User: The target is a sugar phosphate isomerase/epimerase from Cytophagales.

Target sequence: MSHALTRRSFLTQTGLALAASPLISPLTAVATPSAAEDFSIHLFSKHAQFLGYDELARVAAELGFDGLDLTVRPGGHVEPERVETDLPKAVDAMKKAGLRPLMMTTAINDPADPLTRRVLETAAKQGIRTYRTAWFHYPDAGSLPEALAGFRQKMKGLAEMNRQLGLRGAYQNHAGTYVGSSLWEIHELLRETPPEAMGCQYDIRHATVEGGQSWTTGLRLIAPRINSLDVKDFQWEAAGGKSKLVNKPLGEGTVEFARYFQMLKKLGIWGPISLHFEYDLGGAQEGSRTPTIPRETIFAAMRSDLQTLRRMLKEAGLAG

Starting minibinder sequence: MTDEEFTNAVVDFEISFHDDDLEEKLAEFDTREEMIEYLEKKAKDLPTEKSKKELEKLVKSLK

The two are predicted to dock like this:
């Protein structure tokens, strides 16, 4: 356990437990990130959509994950139109296997969509605390700053819903033509939302792809808004006179993880981690329900990356 | 269709059907023909009839 995390955990444990012992319910779970977070590592369930809920939860627990980042979106583990029926089943499976039902990845980016409230209310009732939104894309024509201001209003609407429901929303920075490929765009998108209601799910791989030599500046900029993390790796490979982005197992690519984790420690950033597996896994990397390689090969890859990530965190003094 | 129109159509599909990283996946290919072949194969594996039909519609418009 890192010295920074131990110090925060120690103070919370000492103060609250001694003062409120007779009536303690899960007081430390309510909307206070500092009390609950120890860089818990969650399997992004996109990469295991070939498994049903019971097997998914058992496999994730057996591999050593702390929980899931459950896909609650079209084509995911839980269809939004069935959320009231199916999300409780998925959460029950997680609880039975000893996993925390903490994170979900959603299709949500519009507070006016009736499915938005249905998904968020159901998730809150089930004990989910953190969700990733979908993205926005700029229209083909018109003012980009005006489009971004419109998207900001949608983020504000979601933040208000999240506050009412005791949820944390997060927008992921993502390489490409998405709104939020640059951390400066994320900053502008979120500058009117409280980070505890709507913040950034920071992805170091996308930040490395888009930030180049300045990725550390982007991290410093967005640090106050980070409430969750995504982890994956990649490498630039030469291909016919140009560079291609190739996803890699953790530690086999170009992401500067040691430097990154030292910066997290220095900046006081913490949060649950969604671990992604985007290198070739017979289609599972893309969410295929019919992977073309043995499932045991996929599980071995997940276990290896999880072990690598835990080692990197320990070496950085962020885990014990 | 222009390269920009192609990219925007793919990105709009990604948002609508929440298929992470499709834009990046297509960047692995050198030609539109390769991209279209991949999308045709992907459509067969999609879990909902709505997403399958929308991706098939996209593929048809790209030809």
């Amino acid at each position: 356990m890192s010295h920074a995390l131990t110090r925060r955990s120690f103070l919370t444990q000492t103060g609250l437990a001694l003062a409120a012992s007779p009536l303690i319910s899960p007081l430390t779970a309510v909307a206070t990130p500092s009390a609950a977070e120890d860089f818990s590592i969650h399997l992004f369930s996109k990469h295991a959509q070939f498994l049903g809920y019971d097997e998914l939860a058992r496999v994730a627990a057996e591999l050593g994950f702390d929980g899931l980042d459950l896909t609650v979106r079209p084509g995911g583990h839980v269809e939004p139109e069935r959320v009231e029926t199916d999300l409780p089943k998925a959460v029950d499976a997680m609880k039975k296997a000893g996993l925390r039902p903490l994170m979900m990845t959603t299709a949500i980016n519009d507070p006016a969509d009736p499915l938005t409230r249905r998904v968020l209310e159901t998730a809150a009732k089930q004990g989910i605390r953190t969700y990733r939104t979908a993205w926005f894309h700029y229209p083909d024509a018109g003012s980009l700053p005006e489009a971004l201001a419109g998207f900001r209003q949608k983020m504000k609407g979601l933040a208000e819903m999240n506050r009412q429901l005791g949820l944390r929303g997060a927008y992921q920075n993502h390489a490409g033509t998405y709104v939020g490929s640059s951390l400066w765009e994320i900053h502008e998108l979120l500058r009117e939302t409280p980070p505890e209601a709507m913040g950034c799910q920071y992805d170091i791989r996308h930040a490395t792809v888009e930030g180049g030599q300045s990725w550390t500046t982007g991290l410093r900029l967005i640090a106050p808004r980070i409430n969750s993390l995504d982890v994956k790796d990649f490498q630039w490979e030469a291909a016919g006179g140009k560079s291609k982005l190739v996803n890699k197992p953790l530690g086999e690519g170009t992401v500067e993880f040691a430097r990154y984790f030292q910066m997290l420690k220095k900046l006081g950033i913490w949060g649950p981690i969604s671990l992604h597996f985007e290198y070739d896994l017979g289609g599972a990397q893309e969410g295929s329900r019919t992977p073309t390689i043995p499932r045991e090969t996929i599980f071995a890859a997940m276990r290896s990356d999880l072990q690598t990530l835990r080692r990197m965190l320990k070496e950085a003094g962020l885990a014990g | 269709m222009t390269d920009e129109e192609f990219t925007n159509a793919v990105v709009d599909f990604e948002i609508s059907f929440h298929d992470d990283d499709l834009e990046e996946k297509l960047a692995e290919f050198d030609t539109r023909e390769e991209m279209i072949e991949y999308l045709e194969k992907k459509a067969k594996d999609l879990p909902t009839e709505k997403s399958k039909k929308e991706l098939e519609k996209l593929v048809k418009s790209l030809k």

Expert: Every structure and outcome here is a computed prediction, with no measured affinity behind it.

User: The binder's Tyr38, in helix 3, lies against the target's Glu286 and hydrogen bonds to it. Does tyrosine 38 to glutamine reduce predicted affinity?

Expert: No, predicted affinity seems steady, so the starting design stays. Gln38 makes no lasting contact with the target, which suggests that the tyrosine's hold on Glu286 is dispensable.

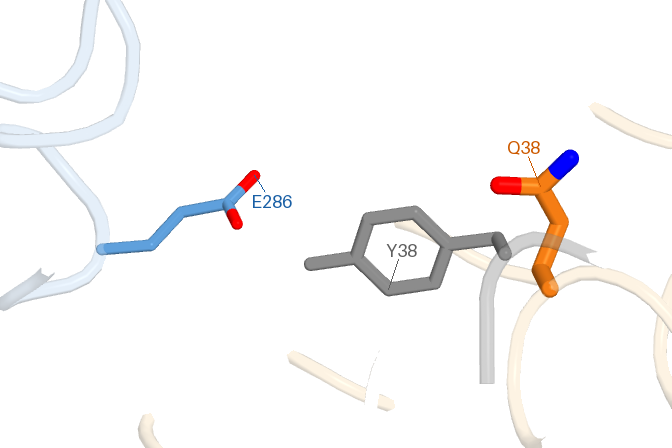
Tyrosine 38 to glutamine near Glu286, with the old side chain gray, the new one orange and target residues blue. The close-ups each come from a single predicted structure, whose polar contacts are dashed; the text counts only contacts that most of the models share.

User: Ile15, in the binder's helix 1, rests on the target's Phe136 and His137. Is modelled binding worse or better with isoleucine 15 to glutamine?

Expert: Neither; it is essentially unchanged, and the edit is not kept. Gln15 loses Phe136 but still leans on His137, so a neutral polar side chain appears tolerable here.

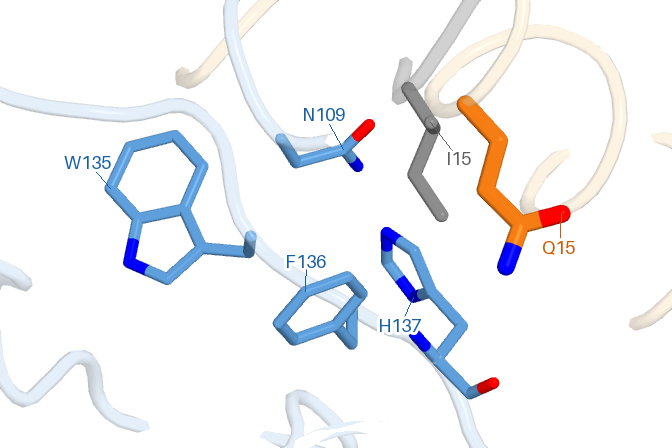
Isoleucine 15 to glutamine beside the target's Trp135, Phe136 and His137.

User: The binder's His18, in the loop after helix 1, sits against the target's Arg73, Pro74 and Ala107. Suppose someone swapped histidine 18 to glycine. Would that be a predicted upgrade?

Expert: Yes, a large one, and this becomes the best design so far. Gly18 hydrogen bonds to Arg73 through its backbone. The binder's Glu23 also settles against the target's Gly176, while its Pro47 leaves Gly75 and Arg289. Removing the ring probably relieves crowding or lets the loop bend into a better fit.

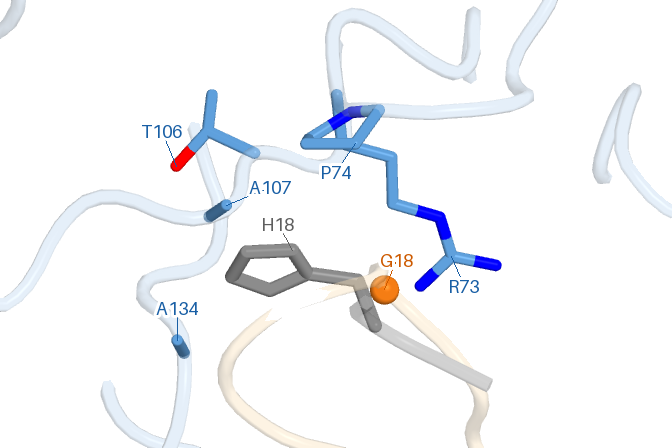
Histidine 18 to glycine near the target's Arg73, Pro74 and Ala107.

User: In that design, the binder's loop residue Asp30 forms a salt bridge with the target's Lys242. Is it correct that the aspartate 30 to glutamate variant is predicted to outperform it?

Expert: Incorrect; predicted performance is on par, so Asp30 stays. Glu30 keeps the charge but finds no stable partner, and the binder's Glu28 loses a backbone hydrogen bond to the target's Lys244. Those links seem to contribute little.

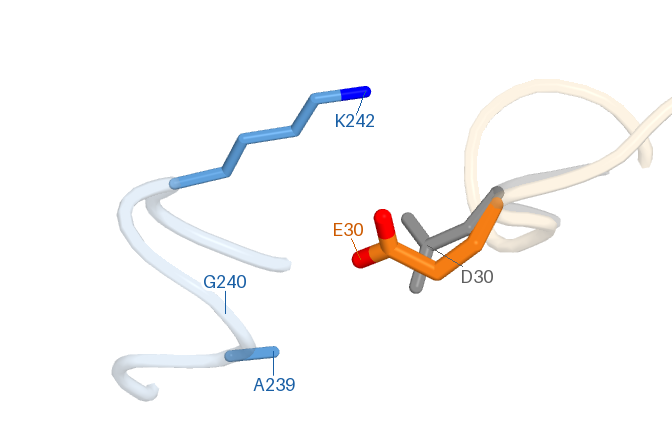
Aspartate 30 to glutamate near the target's Ala239, Gly240 and Lys242.

User: The binder's Ile15 now lies across the target's Trp135, Phe136 and His137. Does isoleucine 15 to lysine reduce predicted affinity?

Expert: Yes, predicted affinity falls sharply, and the edit is dropped. Lys15 retains only His137, while the binder's Val11 loses the target's Tyr178 and its Asp12 loses a hydrogen bond to His137. Since glutamine is tolerated in the starting design, the likely trouble is placing a long, charged side chain against this aromatic patch.

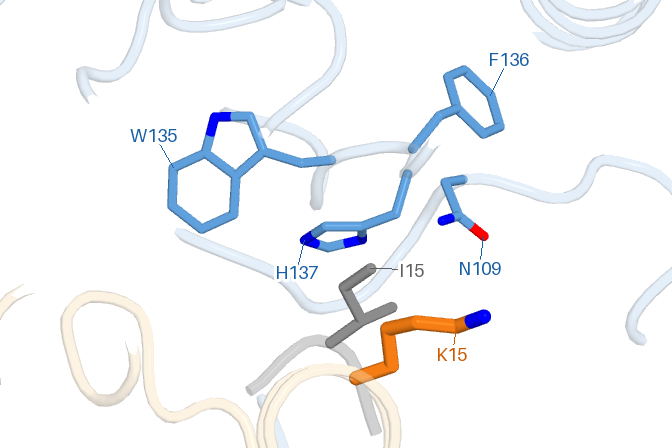
Isoleucine 15 to lysine beside the target's Trp135, Phe136 and His137.

User: The next variant pairs isoleucine 15 to valine, on that same patch, with leucine 55 to phenylalanine, at a helix 4 position that does not engage the target. Is modelled binding worse or better?

Expert: Better, and both edits carry forward into the best design so far. Val15 nestles against the target's Trp135, His137 and Tyr178, while Phe55 stays off the interface. The binder's Phe17 gains the target's Pro74, though some links disappear, including the Gly18 backbone bond to Arg73. Valine may fit the rings more neatly, or phenylalanine may firm up the binder's fold; neither edit can be credited alone.

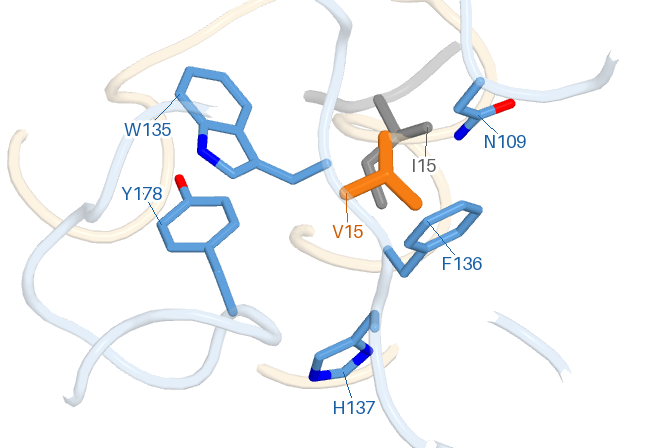
Isoleucine 15 to valine among the target's Trp135, Phe136, His137 and Tyr178.

User: The binder's loop residue Asp21 pairs with the target's Lys46 and hydrogen bonds to His174, close to the like-charged Glu278. Its Asp45, in helix 3, hydrogen bonds to the target's Ser288, Thr290 and the backbone of Arg289. Would aspartate 21 to proline with aspartate 45 to glutamate be a predicted upgrade?

Expert: No, a predicted downgrade, so both aspartates stay. Pro21 contacts the target's Trp135, His174 and Tyr178 but cannot make the salt bridge, and the longer Glu45 keeps only Ser288. Lost polar links at either position could be responsible.

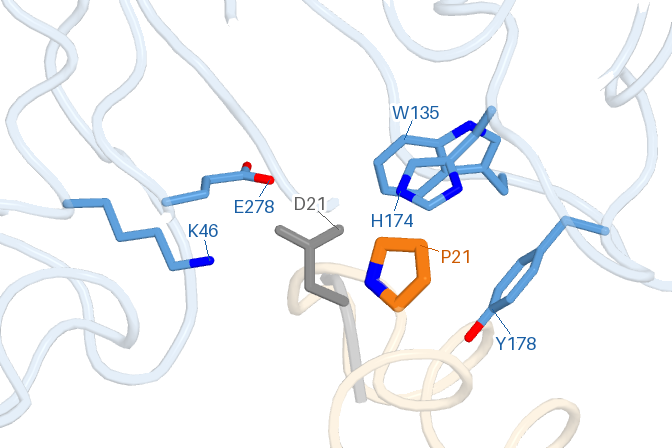
Aspartate 21 to proline near the target's Lys46, Trp135, His174, Tyr178 and Glu278.

User: Asp19, in the binder's first loop, only grazes the target's Arg73 and Trp135. Is it correct that aspartate 19 to leucine is predicted to outperform the best design so far?

Expert: Incorrect; it underperforms in the prediction and is set aside. Leu19 merely brushes those residues and Pro74, so the contacts explain little. Aspartate may help shape the loop or complement the positive charge nearby.

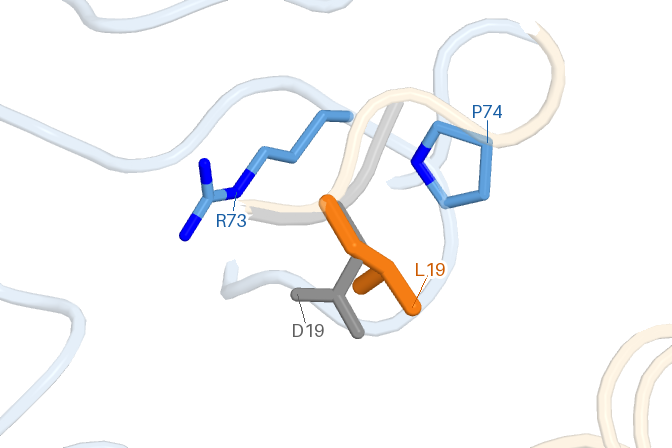
Aspartate 19 to leucine near the target's Arg73 and Pro74.

User: The binder's Leu46, in the loop after helix 3, has glancing contact with the target's Gly75. Does leucine 46 to tyrosine reduce predicted affinity?

Expert: Yes, predicted affinity decreases, so leucine remains. Tyr46 actually sits more firmly against Gly75, so the contacts do not account for the loss. The larger ring might disturb the binder's own packing.

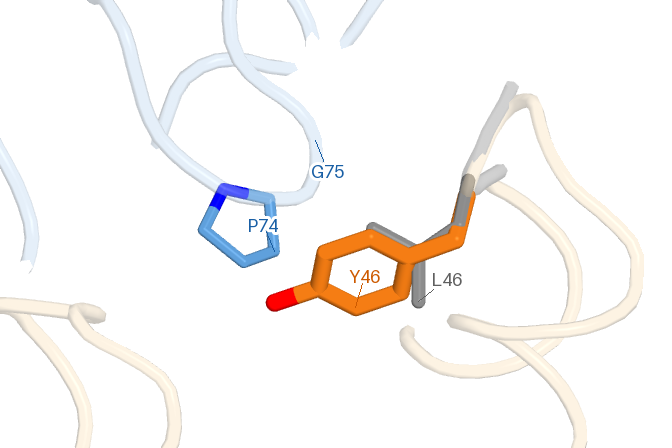
Leucine 46 to tyrosine beside the target's Pro74 and Gly75.

User: Glu23, in the binder's helix 2, lies along the target's Gly176 and Thr177, hydrogen bonding to the threonine's side chain and backbone. Is modelled binding worse or better with glutamate 23 to leucine?

Expert: Much worse, and the edit is discarded. Leu23 has no persistent contact with the target. Its hydrocarbon side chain cannot accept hydrogen bonds, so the binder probably loses an anchor on this target loop.

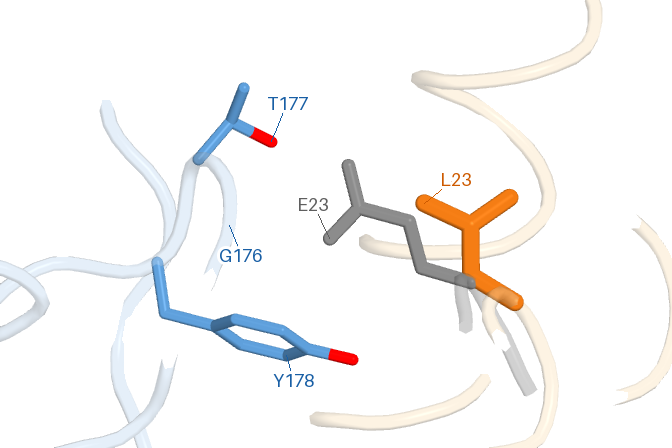
Glutamate 23 to leucine near the target's Gly176, Thr177 and Tyr178.

User: The binder's Glu14, in helix 1, rests against the target's Tyr178 and hydrogen bonds to it. Suppose someone swapped glutamate 14 to arginine. Would that be a predicted upgrade?

Expert: No, a large predicted downgrade, so Glu14 stays. Arg14 lies against Trp135 and Tyr178 without the hydrogen bond, and the binder's Val15 slips off Tyr178. That tyrosine's hydroxyl probably favors a carboxylate partner, and the bulkier, positive arginine may unsettle its neighbors.

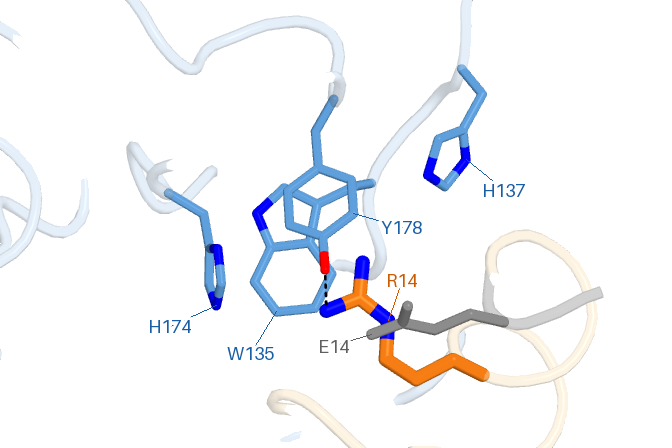
Glutamate 14 to arginine among the target's Trp135, His137, His174 and Tyr178.

User: In the binder's helix 1, Val11 and Val15 both touch the target's His137 and Tyr178, and Val15 also touches Trp135. Is it correct that valine 11 to isoleucine with valine 15 to threonine is predicted to outperform the best design so far?

Expert: Incorrect; the pair is predicted to underperform, and neither is kept. Ile11 holds only His137, while Thr15 leaves the rings and just skims the target's Pro74 and Ala134. The helix seems to sit less snugly on the aromatic patch, though either edit could cause that.

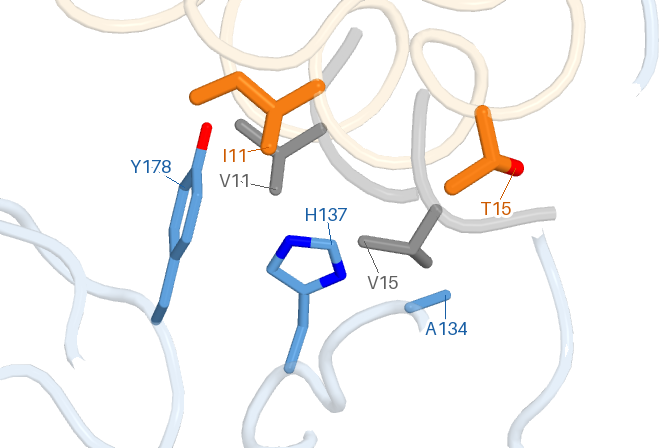
Valine 15 to threonine and valine 11 to isoleucine near the target's Ala134, His137 and Tyr178, with the old binder laid onto the new pose.

User: The binder's Glu23 holds the target's Gly176 and Thr177, and its loop residue Pro47 rests on the target's Gly75 and Arg289. Does glutamate 23 to aspartate with proline 47 to leucine reduce predicted affinity?

Expert: Yes, predicted affinity drops steeply, and both edits are left behind. Asp23 keeps the hydrogen bonds to Thr177 but trades Gly176 for Tyr178, and Leu47 comes away from the target. The shorter acid may pull the binder out of position, or the loop may need proline's rigidity; this variant cannot separate the two.

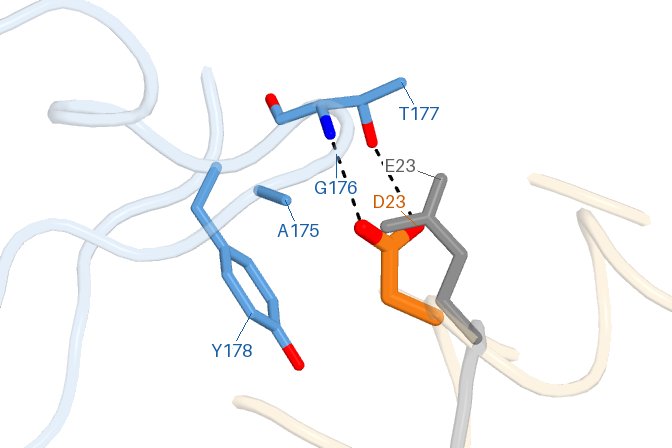
Glutamate 23 to aspartate beside the target's Gly176, Thr177 and Tyr178.

User: The binder's Val11 sits against the target's His137 and Tyr178. Is modelled binding worse or better with valine 11 to methionine on its own?

Expert: Neither; it is about the same, so valine stays. Met11 keeps both contacts, while the binder's Val15 shifts from Tyr178 to Phe136. A flexible hydrophobic side chain apparently does the same job.

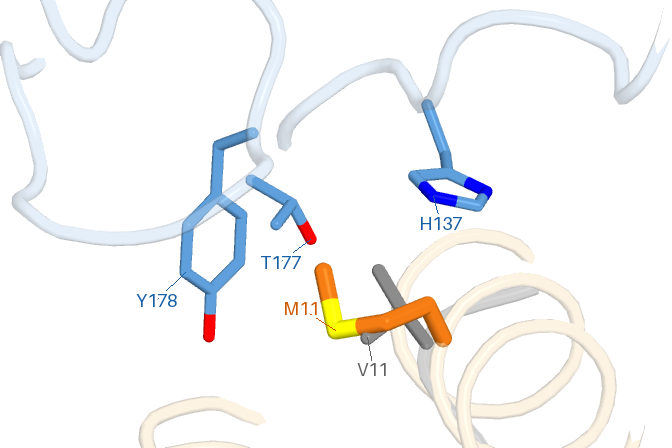
Valine 11 to methionine near the target's His137, Thr177 and Tyr178.

User: Glu28, in the binder's helix 2, makes only faint contact with the target's Lys244. Would glutamate 28 to tyrosine be a predicted upgrade?

Expert: No, more of a wash in the prediction, and it is not adopted. Tyr28 leans on Lys244 and hydrogen bonds to it through the backbone, but the binder's Asp21 loses its bond to the target's His174. Gains and losses may cancel, or this position may simply matter little.

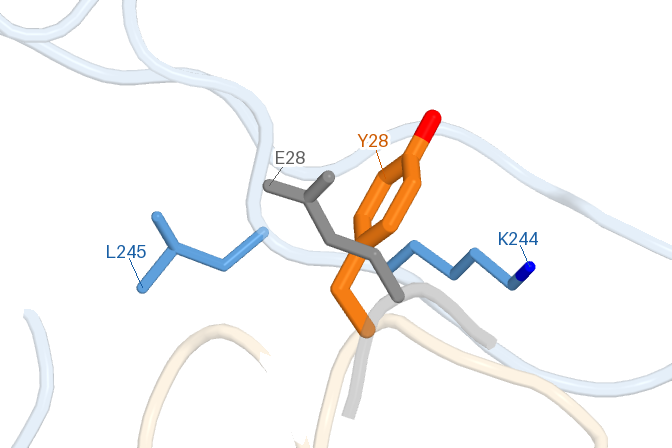
Glutamate 28 to tyrosine beside the target's Lys244 and Leu245.

User: The binder's Gly18 now lightly brushes the target's Arg73 and Ala107. Is it correct that glycine 18 to phenylalanine is predicted to outperform the best design so far?

Expert: Incorrect; it is predicted to do far worse, so glycine remains. Phe18 manages only slight contact with the target's Pro74. With both histidine and phenylalanine trailing glycine, this spot likely has little room for a ring or needs glycine's backbone freedom.

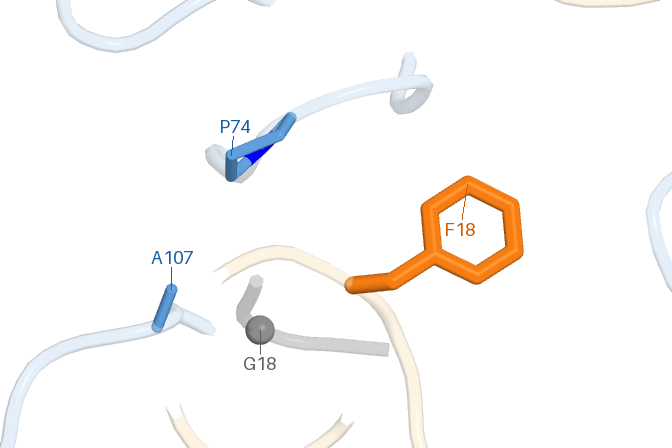
Glycine 18 to phenylalanine near the target's Pro74 and Ala107.

User: In the binder's helix 2, Glu24 forms a salt bridge with the target's Arg205, and Glu28 grazes its Lys244. Does glutamate 24 to proline with glutamate 28 to histidine reduce predicted affinity?

Expert: Yes, predicted affinity decreases, and neither edit is kept. Pro24 loses the salt bridge and scarcely reaches the target's Tyr178, while His28 makes a backbone hydrogen bond to Lys244. Proline is the likelier cause, since it removes a charge pair and can distort a helix, and position 28 tolerates tyrosine. Neither edit is tested alone, however.

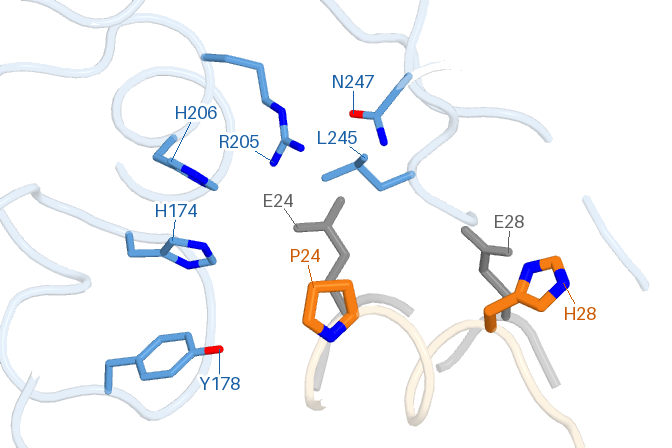
Glutamate 24 to proline and glutamate 28 to histidine near the target's Tyr178, Arg205 and Leu245.

User: Which design is best overall?

Expert: The one combining histidine 18 to glycine, isoleucine 15 to valine and leucine 55 to phenylalanine. It is predicted to bind far better than the start, with a confidently modelled interface.

Final sequence: MTDEEFTNAVVDFEVSFGDDDLEEKLAEFDTREEMIEYLEKKAKDLPTEKSKKEFEKLVKSLK

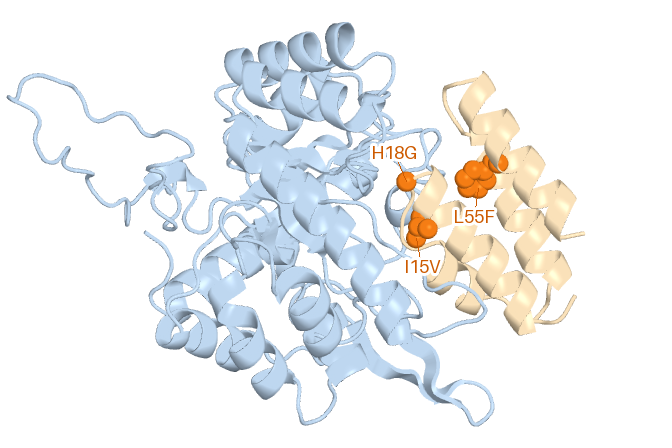
The whole final complex, with the target pale blue, the binder pale orange and side chains that differ from the start as orange spheres.

User: What does this target want from a binder?

Expert: The predictions favor uncharged, modestly sized side chains at binder positions 11 and 15, against the target's Trp135, His137 and Tyr178. Valine serves at both, and methionine also fits at 11. Glycine at 18 gives the clearest gain from a single edit.

They also favor acidic side chains facing the target's polar groups: Glu14 for Tyr178 and Glu23 for Thr177, with Asp19 retained in the loop. The binder's Asp20 pairs with the target's Lys46, Arg73 and Arg132, although no variant tests it. Keeping the binder's Asp21, Glu24, Asp45 and Pro47, and including Phe55, is supported only by paired edits. Positions 28, 30 and 38 tolerate the substitutions tried.

The predictions argue against positive charge at 14 or 15, rings at 18 or 46, and leucine in place of the acids at 19 or 23.